# Designing a minibinder against a DUF3846 protein

The target is a DUF3846 domain-containing protein from Eubacteriales, and the sequence shown may be a single domain of it.

Target sequence: MKTIKITADNLLSVIDINLNDYREVQKALDCDFFESVKTEKMFRYFGEPMMIFVDESGLIKGLPVNAVGSVLYGTPEHGYPICGDIIFAVPVREYTEAPDDVEKMKAKMLKDFDFLMEVQE

Starting binder, a helical miniprotein of 89 residues: DVEELIEEAYEDLAKLLSKILEYRDKDDKTDEDVEELKSMMKEFSKKMAEFEKEFKEKSKDLDPEIAEYIRNIYNYAMYVLALFYFEIQ

Structure prediction before any mutation:
């Protein structure tokens, strides 16, 4: 399944990953443990349920702030920045799914964050 | 040589932040003001991409913790700029 990864240095890529295999997510984020986060701000931005997978210890490890992730998460309202690379995923009951329209998501984020983001590949 | 690179990046950031502060204090904000800021932010982002490439090469002799600290300052600056960019859209 395909989704979007954004690195902390603002490189956007479309990746092929099994979002229900935690080992693939760990490898893609280069982490020991990851967490899922979602907020009302993300739902309003995408117009659909959306979450971010991110290194659960990224802040404590001192990983660099993910600017796009922190803006979309709503860090000023929630107190902590999103740190490290991020992967988008859709929560569906007991499963994790890929976004229905990855190209639409990509186009929206590239437009809204055009001053800092580049496409990898 | 690396000290000059850091100083140039700082000067570029300071100029942009000064322009942002002028915009925030301005009573009569125009669409032209917004487009100028967006253009300056895009130029700054390109310079930061170049800075990162050059800094990675020129910082090999620095203490790794100091090099990481410097990179994290500019990474955090990019986050603050992203918040402002969203505000002016």
């Amino acid at each position: 399944m395909k989704t979007i990864k954004i690195t902390a240095d603002n490189l956007l890529s479309v990746i092929d990953i099994n979002l229900n295999d935690y080992r693939e997510v760990q490898k893609a984020l280069d982490c020991d443990f990851f967490e899922s986060v979602k907020t009302e701000k993300m739902f309003r931005y995408f117009g659909e349920p959306m979450m971010i997978f991110v290194d659960e210890s990224g802040l404590i490890k001192g990983l660099p702030v993910n600017a796009v992730g922190s803006v979309l998460y709503g860090t000023p309202e929630h107190g902590y920045p999103i740190c490290g690379d991020i992967i988008f995923a859709v929560p569906v009951r007991e499963y994790t799914e890929a976004p229905d329209d990855v190209e639409k998501m990509k186009a929206k984020m590239l437009k809204d964050f055009d001053f800092l983001m580049e496409v990898q590949e | 040589d690396v000290e000059e690179l850091i100083e140039e990046a700082y000067e570029d950031l300071a100029k942009l932040l000064s322009k942002i502060l002028e915009y925030r204090d301005k009573d009569d904000k125009t669409d032209e003001d917004v487009e100028e800021l967006k253009s300056m932010m895009k130029e700054f982002s390109k310079k930061m991409a170049e800075f990162e490439k050059e800094f990675k090469e020129k910082s090999k002799d620095l203490d790794p913790e100091i090099a990481e600290y410097i990179r994290n300052i500019y990474n955090y600056a990019m986050y603050v700029l992203a918040l402002f960019y969203f505000e002016i859209q």

The site combines helices and loops. On the target, a loop carrying Pro64 and Val65 leads into a helical surface that includes Ala67, Ser70 and Val71. Beside these lie Tyr45 and a stretch from Asp112 to Glu118, where acidic residues mingle with Phe113, Phe115 and Leu116. The binder meets this surface with its second and third helices.

All structures here are computed, as is every verdict on whether a mutation helps, harms or preserves binding; nothing was measured. Each trial is compared with the reference, the best design up to that point.

1. What does Ala49Lys, in the binder's second helix, do to the starting design? It is predicted to be beneficial. Alanine has no steady contact with the target, whereas the long, positively charged lysine reaches the target's Glu118, lies against it and forms a salt bridge. That pairing probably outweighs a loss elsewhere, as binder Asn75 gives up its packing and backbone hydrogen bond with target Val65. This design becomes the reference.

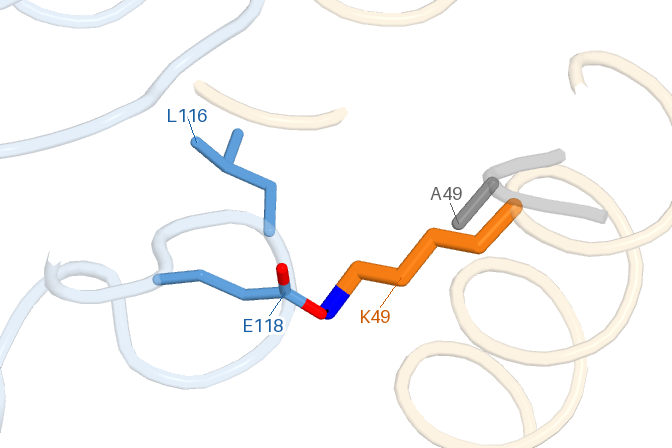
Ala49Lys near target Leu116 and Glu118, with the old side chain in gray, the new one in orange and target residues in blue. The close-ups each come from a single predicted structure, whose polar contacts are dashed; only those that persist from model to model count as bonds in the text.

2. How does Ala82Gly, in the third helix, fare? It is computed to be strongly unfavorable, and is dropped. Ala82 rests against target Phe115, but with glycine there is no reliable model of the complex. Only a methyl group is removed, yet that may both leave a gap beside the aromatic ring and loosen the helix, since glycine makes the backbone more flexible.

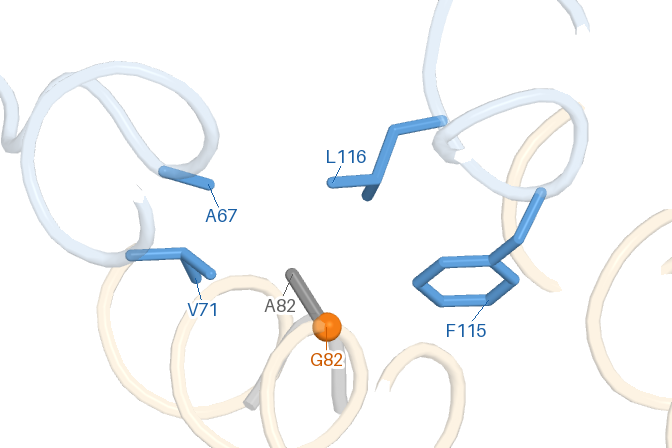
Ala82Gly with target Ala67, Val71, Phe115 and Leu116.

3. What follows from Met78Ser, one turn earlier in that helix? The mutation is predicted to weaken binding. Methionine packs against target Phe115, while the short, polar serine only grazes Ala67, Phe115 and Leu116. Binder Asn75 recovers its hydrogen bond to the target's Val65 backbone, but this apparently cannot make up for the missing hydrophobic bulk. Met78 stays.

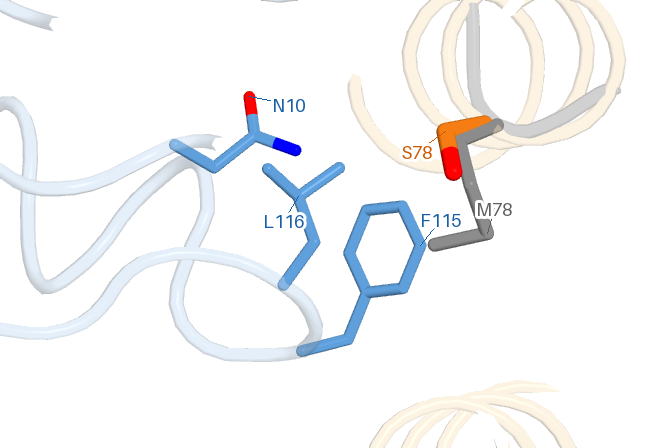
Met78Ser with target Asn10, Phe115 and Leu116.

4. What is the effect of Phe86Ser, near the end of the third helix? It underperforms in silico. The phenylalanine ring sits against the target's Tyr45, Val71 and Phe113, and serine keeps just a faint touch on Val71. A small hydroxyl-bearing side chain probably leaves this aromatic, nonpolar patch poorly covered, so the reference keeps Phe86.

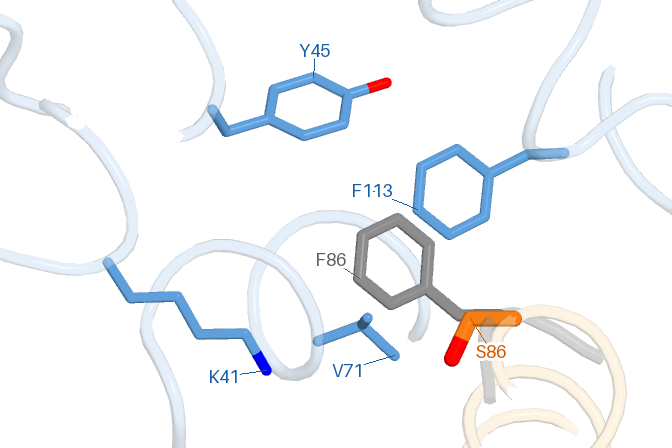
Phe86Ser with target Lys41, Tyr45, Val71 and Phe113.

5. What happens with Ser45Glu/Tyr85His/Phe86Met, spread over the second and third helices? The set is predicted to be highly deleterious and is discarded. In the reference, binder Ser45 touches target Phe115 and hydrogen-bonds to its backbone. Binder Tyr85 packs on target Asp114 and Phe115 and hydrogen-bonds to Asp114, while Phe86 covers the nonpolar patch. The mutant cannot be placed on the target with confidence. Replacing two large rings and adding a negative charge near an acidic stretch could each contribute, but their effects cannot be separated.

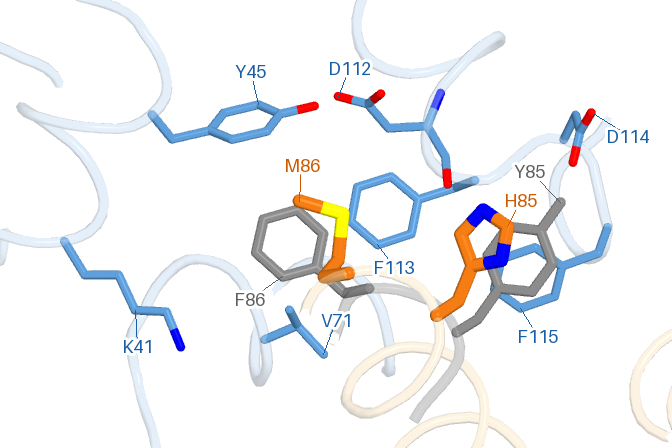
Tyr85His and Phe86Met with target residues including Tyr45, Val71, Phe113, Asp114 and Phe115.

6. How does the design respond to Lys42Phe/Lys49Asp in the second helix, together with Leu81Phe in the third? It is predicted to bind far more weakly, and the reference stands. Binder Lys42 and Lys49 had formed salt bridges with target Asp114 and Glu118, and both Lys42 and Leu81 had leaned on target Phe115. No dependable arrangement emerges for the mutant. Plausibly, removing both positive charges, facing Glu118 with an acid and crowding Phe115 with new rings add up, though no single cause is established.

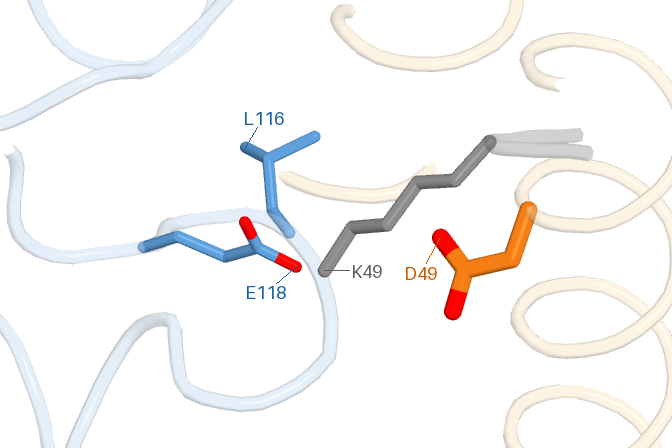
Lys49Asp with target Leu116 and Glu118.

7. What does Leu83Gln do in the third helix? It outperforms the reference in silico and is carried forward. Leucine contacts target Val71 and Pro76, whereas glutamine keeps only Val71. Meanwhile, binder Asn75 regains both its packing and its backbone hydrogen bond with target Val65. The polar replacement may let the helix settle differently, since its own contacts do not explain the gain.

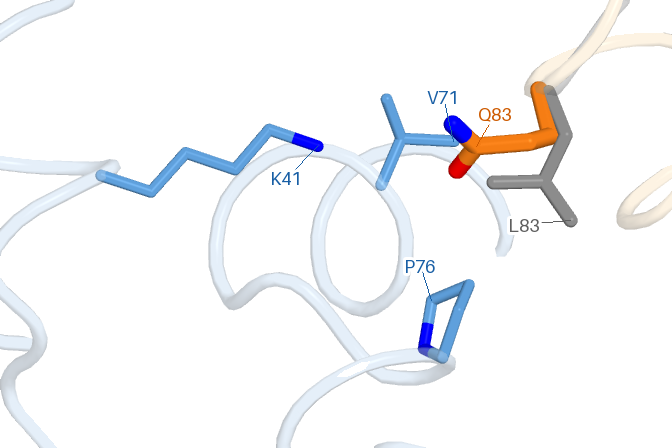
Leu83Gln with target Lys41, Val71 and Pro76.

8. What comes of Met41Leu in the second helix with Asn75Arg/Tyr79Met in the third? The combination is computed to be unfavorable and is not kept. Binder Leu41 scarcely reaches target Phe115, against which methionine had packed. Binder Arg75 retains target Pro64 but loses the packing and hydrogen bond with Val65. Binder Tyr79 had spanned the target's Val65, Ala67, Ser70, Val71 and Thr75; methionine lets go of Ala67 and Val71 while picking up target Pro81. The binder's Leu81 also slips off Phe115. Thinner packing in several places is a likely cause, with no one mutation singled out.

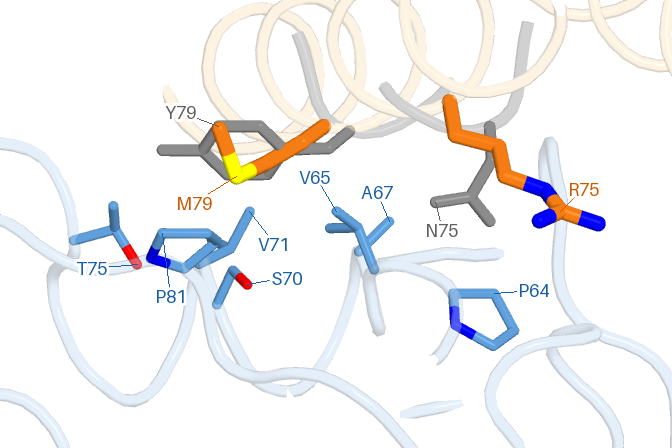
Asn75Arg and Tyr79Met with target residues including Pro64, Val65, Ser70, Val71 and Thr75.

9. How does Leu21Ile/Ser45Gly/Asn75Ala, one mutation in each helix, compare? It is predicted to strengthen binding greatly, and becomes the reference. Binder position 21 makes no steady target contact with either side chain. Binder Gly45 loses serine's hydrogen bond and only brushes target Phe115, which binder Lys42 also stops packing against. Binder Ala75 still packs on target Pro64 and Val65, without asparagine's hydrogen bond. In exchange, binder Asn72 hydrogen-bonds to the backbone of target Gly62, and binder Ala82 reaches target Phe113. Smaller side chains may allow the helices to seat more closely, but the credit belongs to the set as a whole.

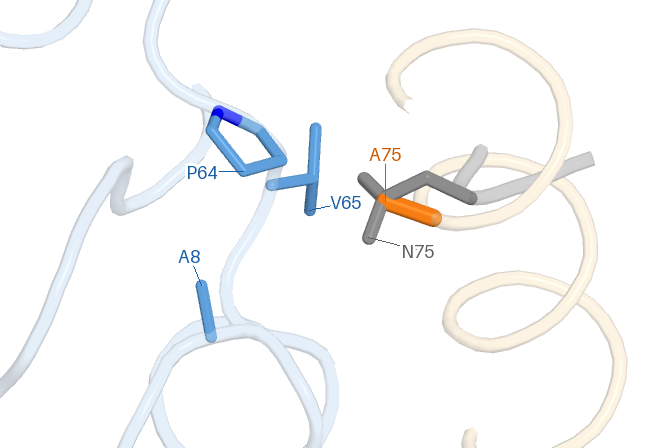
Asn75Ala with target Ala8, Pro64 and Val65.

10. What is the result of Glu22Ala in the first helix plus Met41Ile/Lys56Arg in the second? The set is predicted to be deleterious. Binder position 22 stays clear of the target, and binder Ile41 packs on target Phe115 as methionine did. Binder Arg56 even adds a salt bridge to target Asp9, although binder Gln89 loses its packing on target Asp112. These contacts give no clear explanation, and the reference is retained despite the extra charge pair.

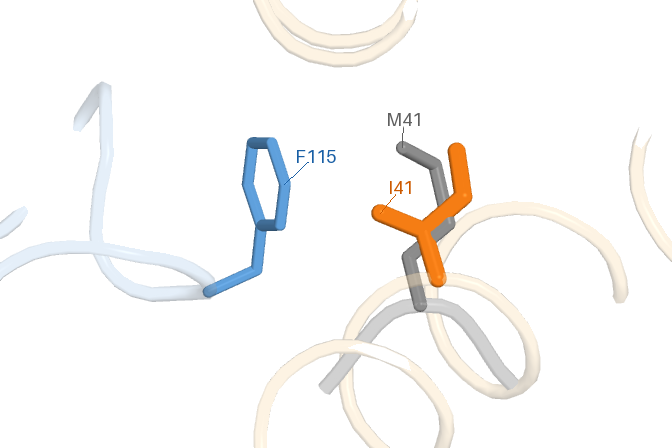
Met41Ile with target Phe115.

11. What about Asp31Glu/Glu52Gln in the second helix, joined by Met78Ser? This design is predicted to bind more weakly and is set aside. Binder position 31 has no steady target contact, and position 52 skims target Asp9 whether charged or neutral. In this reference, binder Met78 only lightly touches target Ala67 and Phe115; serine grazes those along with Asn10 and Leu116. The contacts change little, but trial 3 makes Met78Ser a suspect.

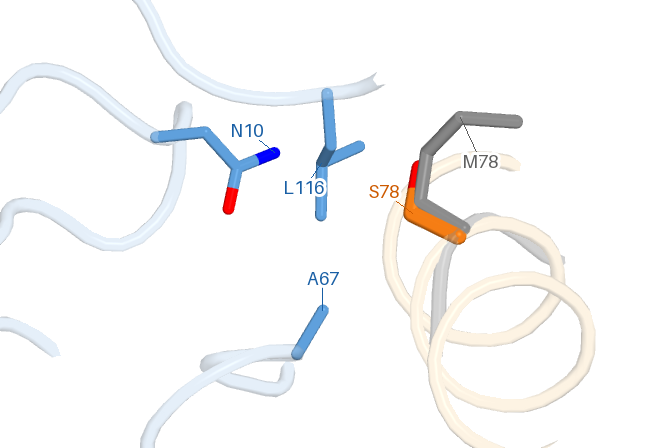
Met78Ser with target Asn10, Ala67 and Leu116.

12. How does Glu52Gln/Arg71Gln/Met78Ser, across the second and third helices, turn out? It underperforms in silico, leaving the reference in place. Binder Gln52 loses glutamate's slight contact with target Asp9, and binder position 71 has no steady partner before or after. Binder Ser78 brushes target Asn10, Ala67 and Leu116 but no longer Phe115. Taking an acid away from Asp9 might be expected to help, yet any such benefit is hidden in this combination.

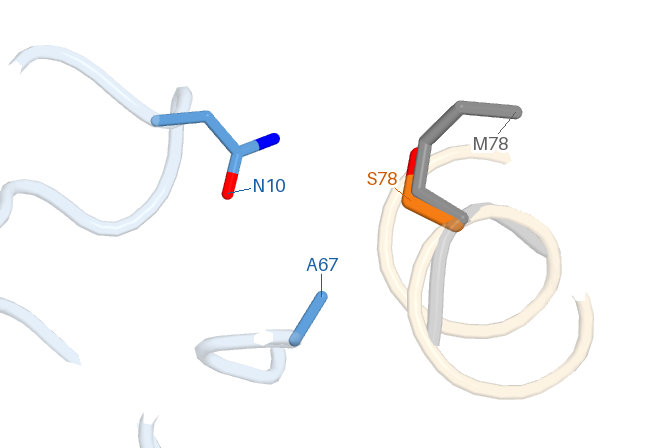
Met78Ser with target Asn10 and Ala67.

13. What does Ala75Glu do in the third helix? It is computed to be unfavorable. Glutamate keeps target Pro64 and hydrogen-bonds to the Val65 backbone, but loses alanine's packing on Val65. Binder Asn72 loses its bond to target Gly62, and binder Tyr79 parts from target Val65 and Thr75. New contacts of binder Lys42, Met78 and Tyr85, with target Phe115, Leu116 and Phe113 respectively, do not compensate. A long, charged side chain seems to fit poorly against this loop, which is consistent with the arginine in trial 8. Ala75 stays.

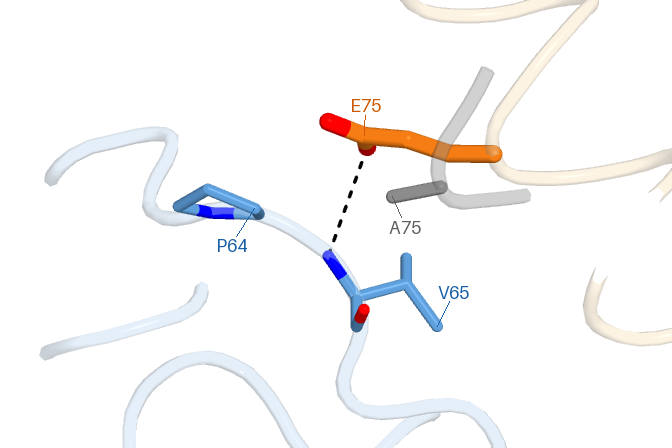
Ala75Glu with target Pro64 and Val65.

14. What happens when Glu22Ala/Asp25Glu, in the first helix, accompanies Met78Ser? The mutations are predicted to weaken binding and are not adopted. Neither first-helix position has a steady target contact before or after, and binder Ser78 makes only glancing contacts with target Asn10, Ala67, Phe115 and Leu116. Every design containing Ser78 has fallen behind its reference, suggesting that methionine offers more than its light contacts imply, perhaps by supporting neighboring side chains.

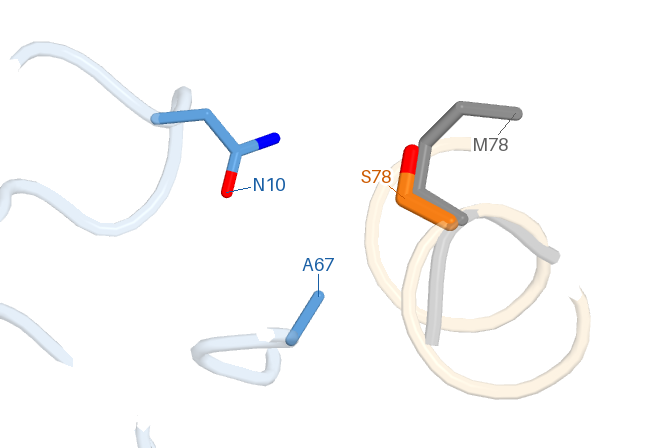
Met78Ser with target Asn10 and Ala67.

15. What does Arg71Gln do on its own in the third helix? It is predicted to be neutral, and the reference is unchanged. Neither arginine nor glutamine contacts the target steadily, so the charge here appears to matter little. This also points to the other two mutations as the likelier source of the decline in trial 12.

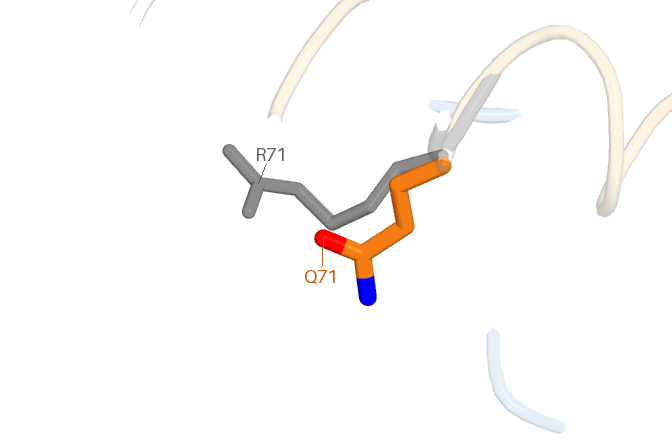
Arg71Gln, with no target residue near enough to be drawn.

16. How does Gln89Ile, at the binder's C-terminus, fare? It is predicted to be deleterious, so Gln89 remains. Glutamine packs on target Asp112 and hydrogen-bonds to its backbone, while isoleucine keeps only the packing. Binder Ala82 also loses target Phe113, and binder Tyr85 loses target Asp112. The polar amide may therefore help hold the end of the helix in place.

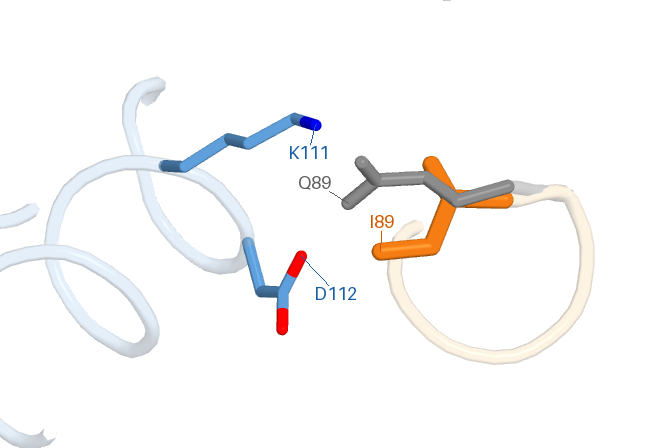
Gln89Ile with target Lys111 and Asp112.

The best design is the one from trial 9, carrying Leu21Ile/Ser45Gly/Ala49Lys/Asn75Ala/Leu83Gln. It is predicted to bind far more tightly than the starting design, and its interface is modelled with confidence.

Final sequence: DVEELIEEAYEDLAKLLSKIIEYRDKDDKTDEDVEELKSMMKEFGKKMKEFEKEFKEKSKDLDPEIAEYIRNIYAYAMYVLAQFYFEIQ

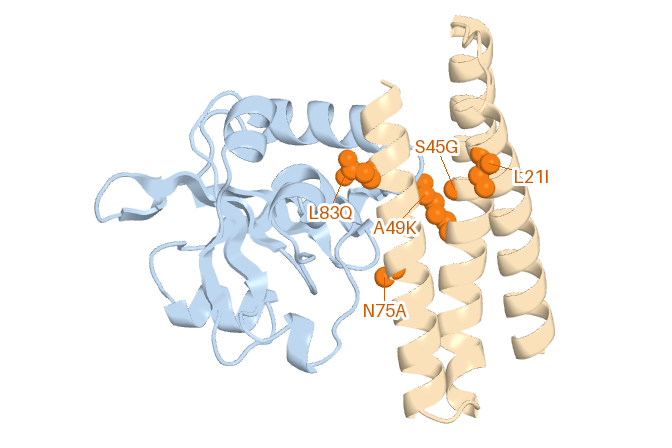
The whole final complex, with the target in pale blue, the binder in pale orange and side chains that differ from the start as orange spheres.

The predictions favor a binder that surrounds target Phe115 with Met41, Leu81, Ala82 and Tyr85, with Met78 close by. They favor aromatic rings along the third helix: binder Phe86 against the target's Tyr45, Val71, Leu72 and Phe113, and binder Tyr79 across the surface from Val65 to Thr75. Of the two, only Phe86 was tested alone.

Along the target's acidic stretch, the models prefer positive or hydrogen-bonding partners. Binder Lys42 pairs with target Asp114, to which Tyr85 also hydrogen-bonds, and binder Gln89 holds the backbone of target Asp112. Binder Lys49 lies against target Leu116 and Glu118, although its salt bridge is not seen in the final model.

Elsewhere, the predictions favor glutamine over leucine at binder position 83 and, as part of a set, small residues at binder positions 45 and 75, with Asn72 reaching the target's Gly62 backbone. They disfavor glycine at binder position 82, serine at 78 or 86, a long charged side chain at 75 and isoleucine at 89. They also count against combinations that put acids near the acidic stretch while removing the binder's lysines or aromatic rings.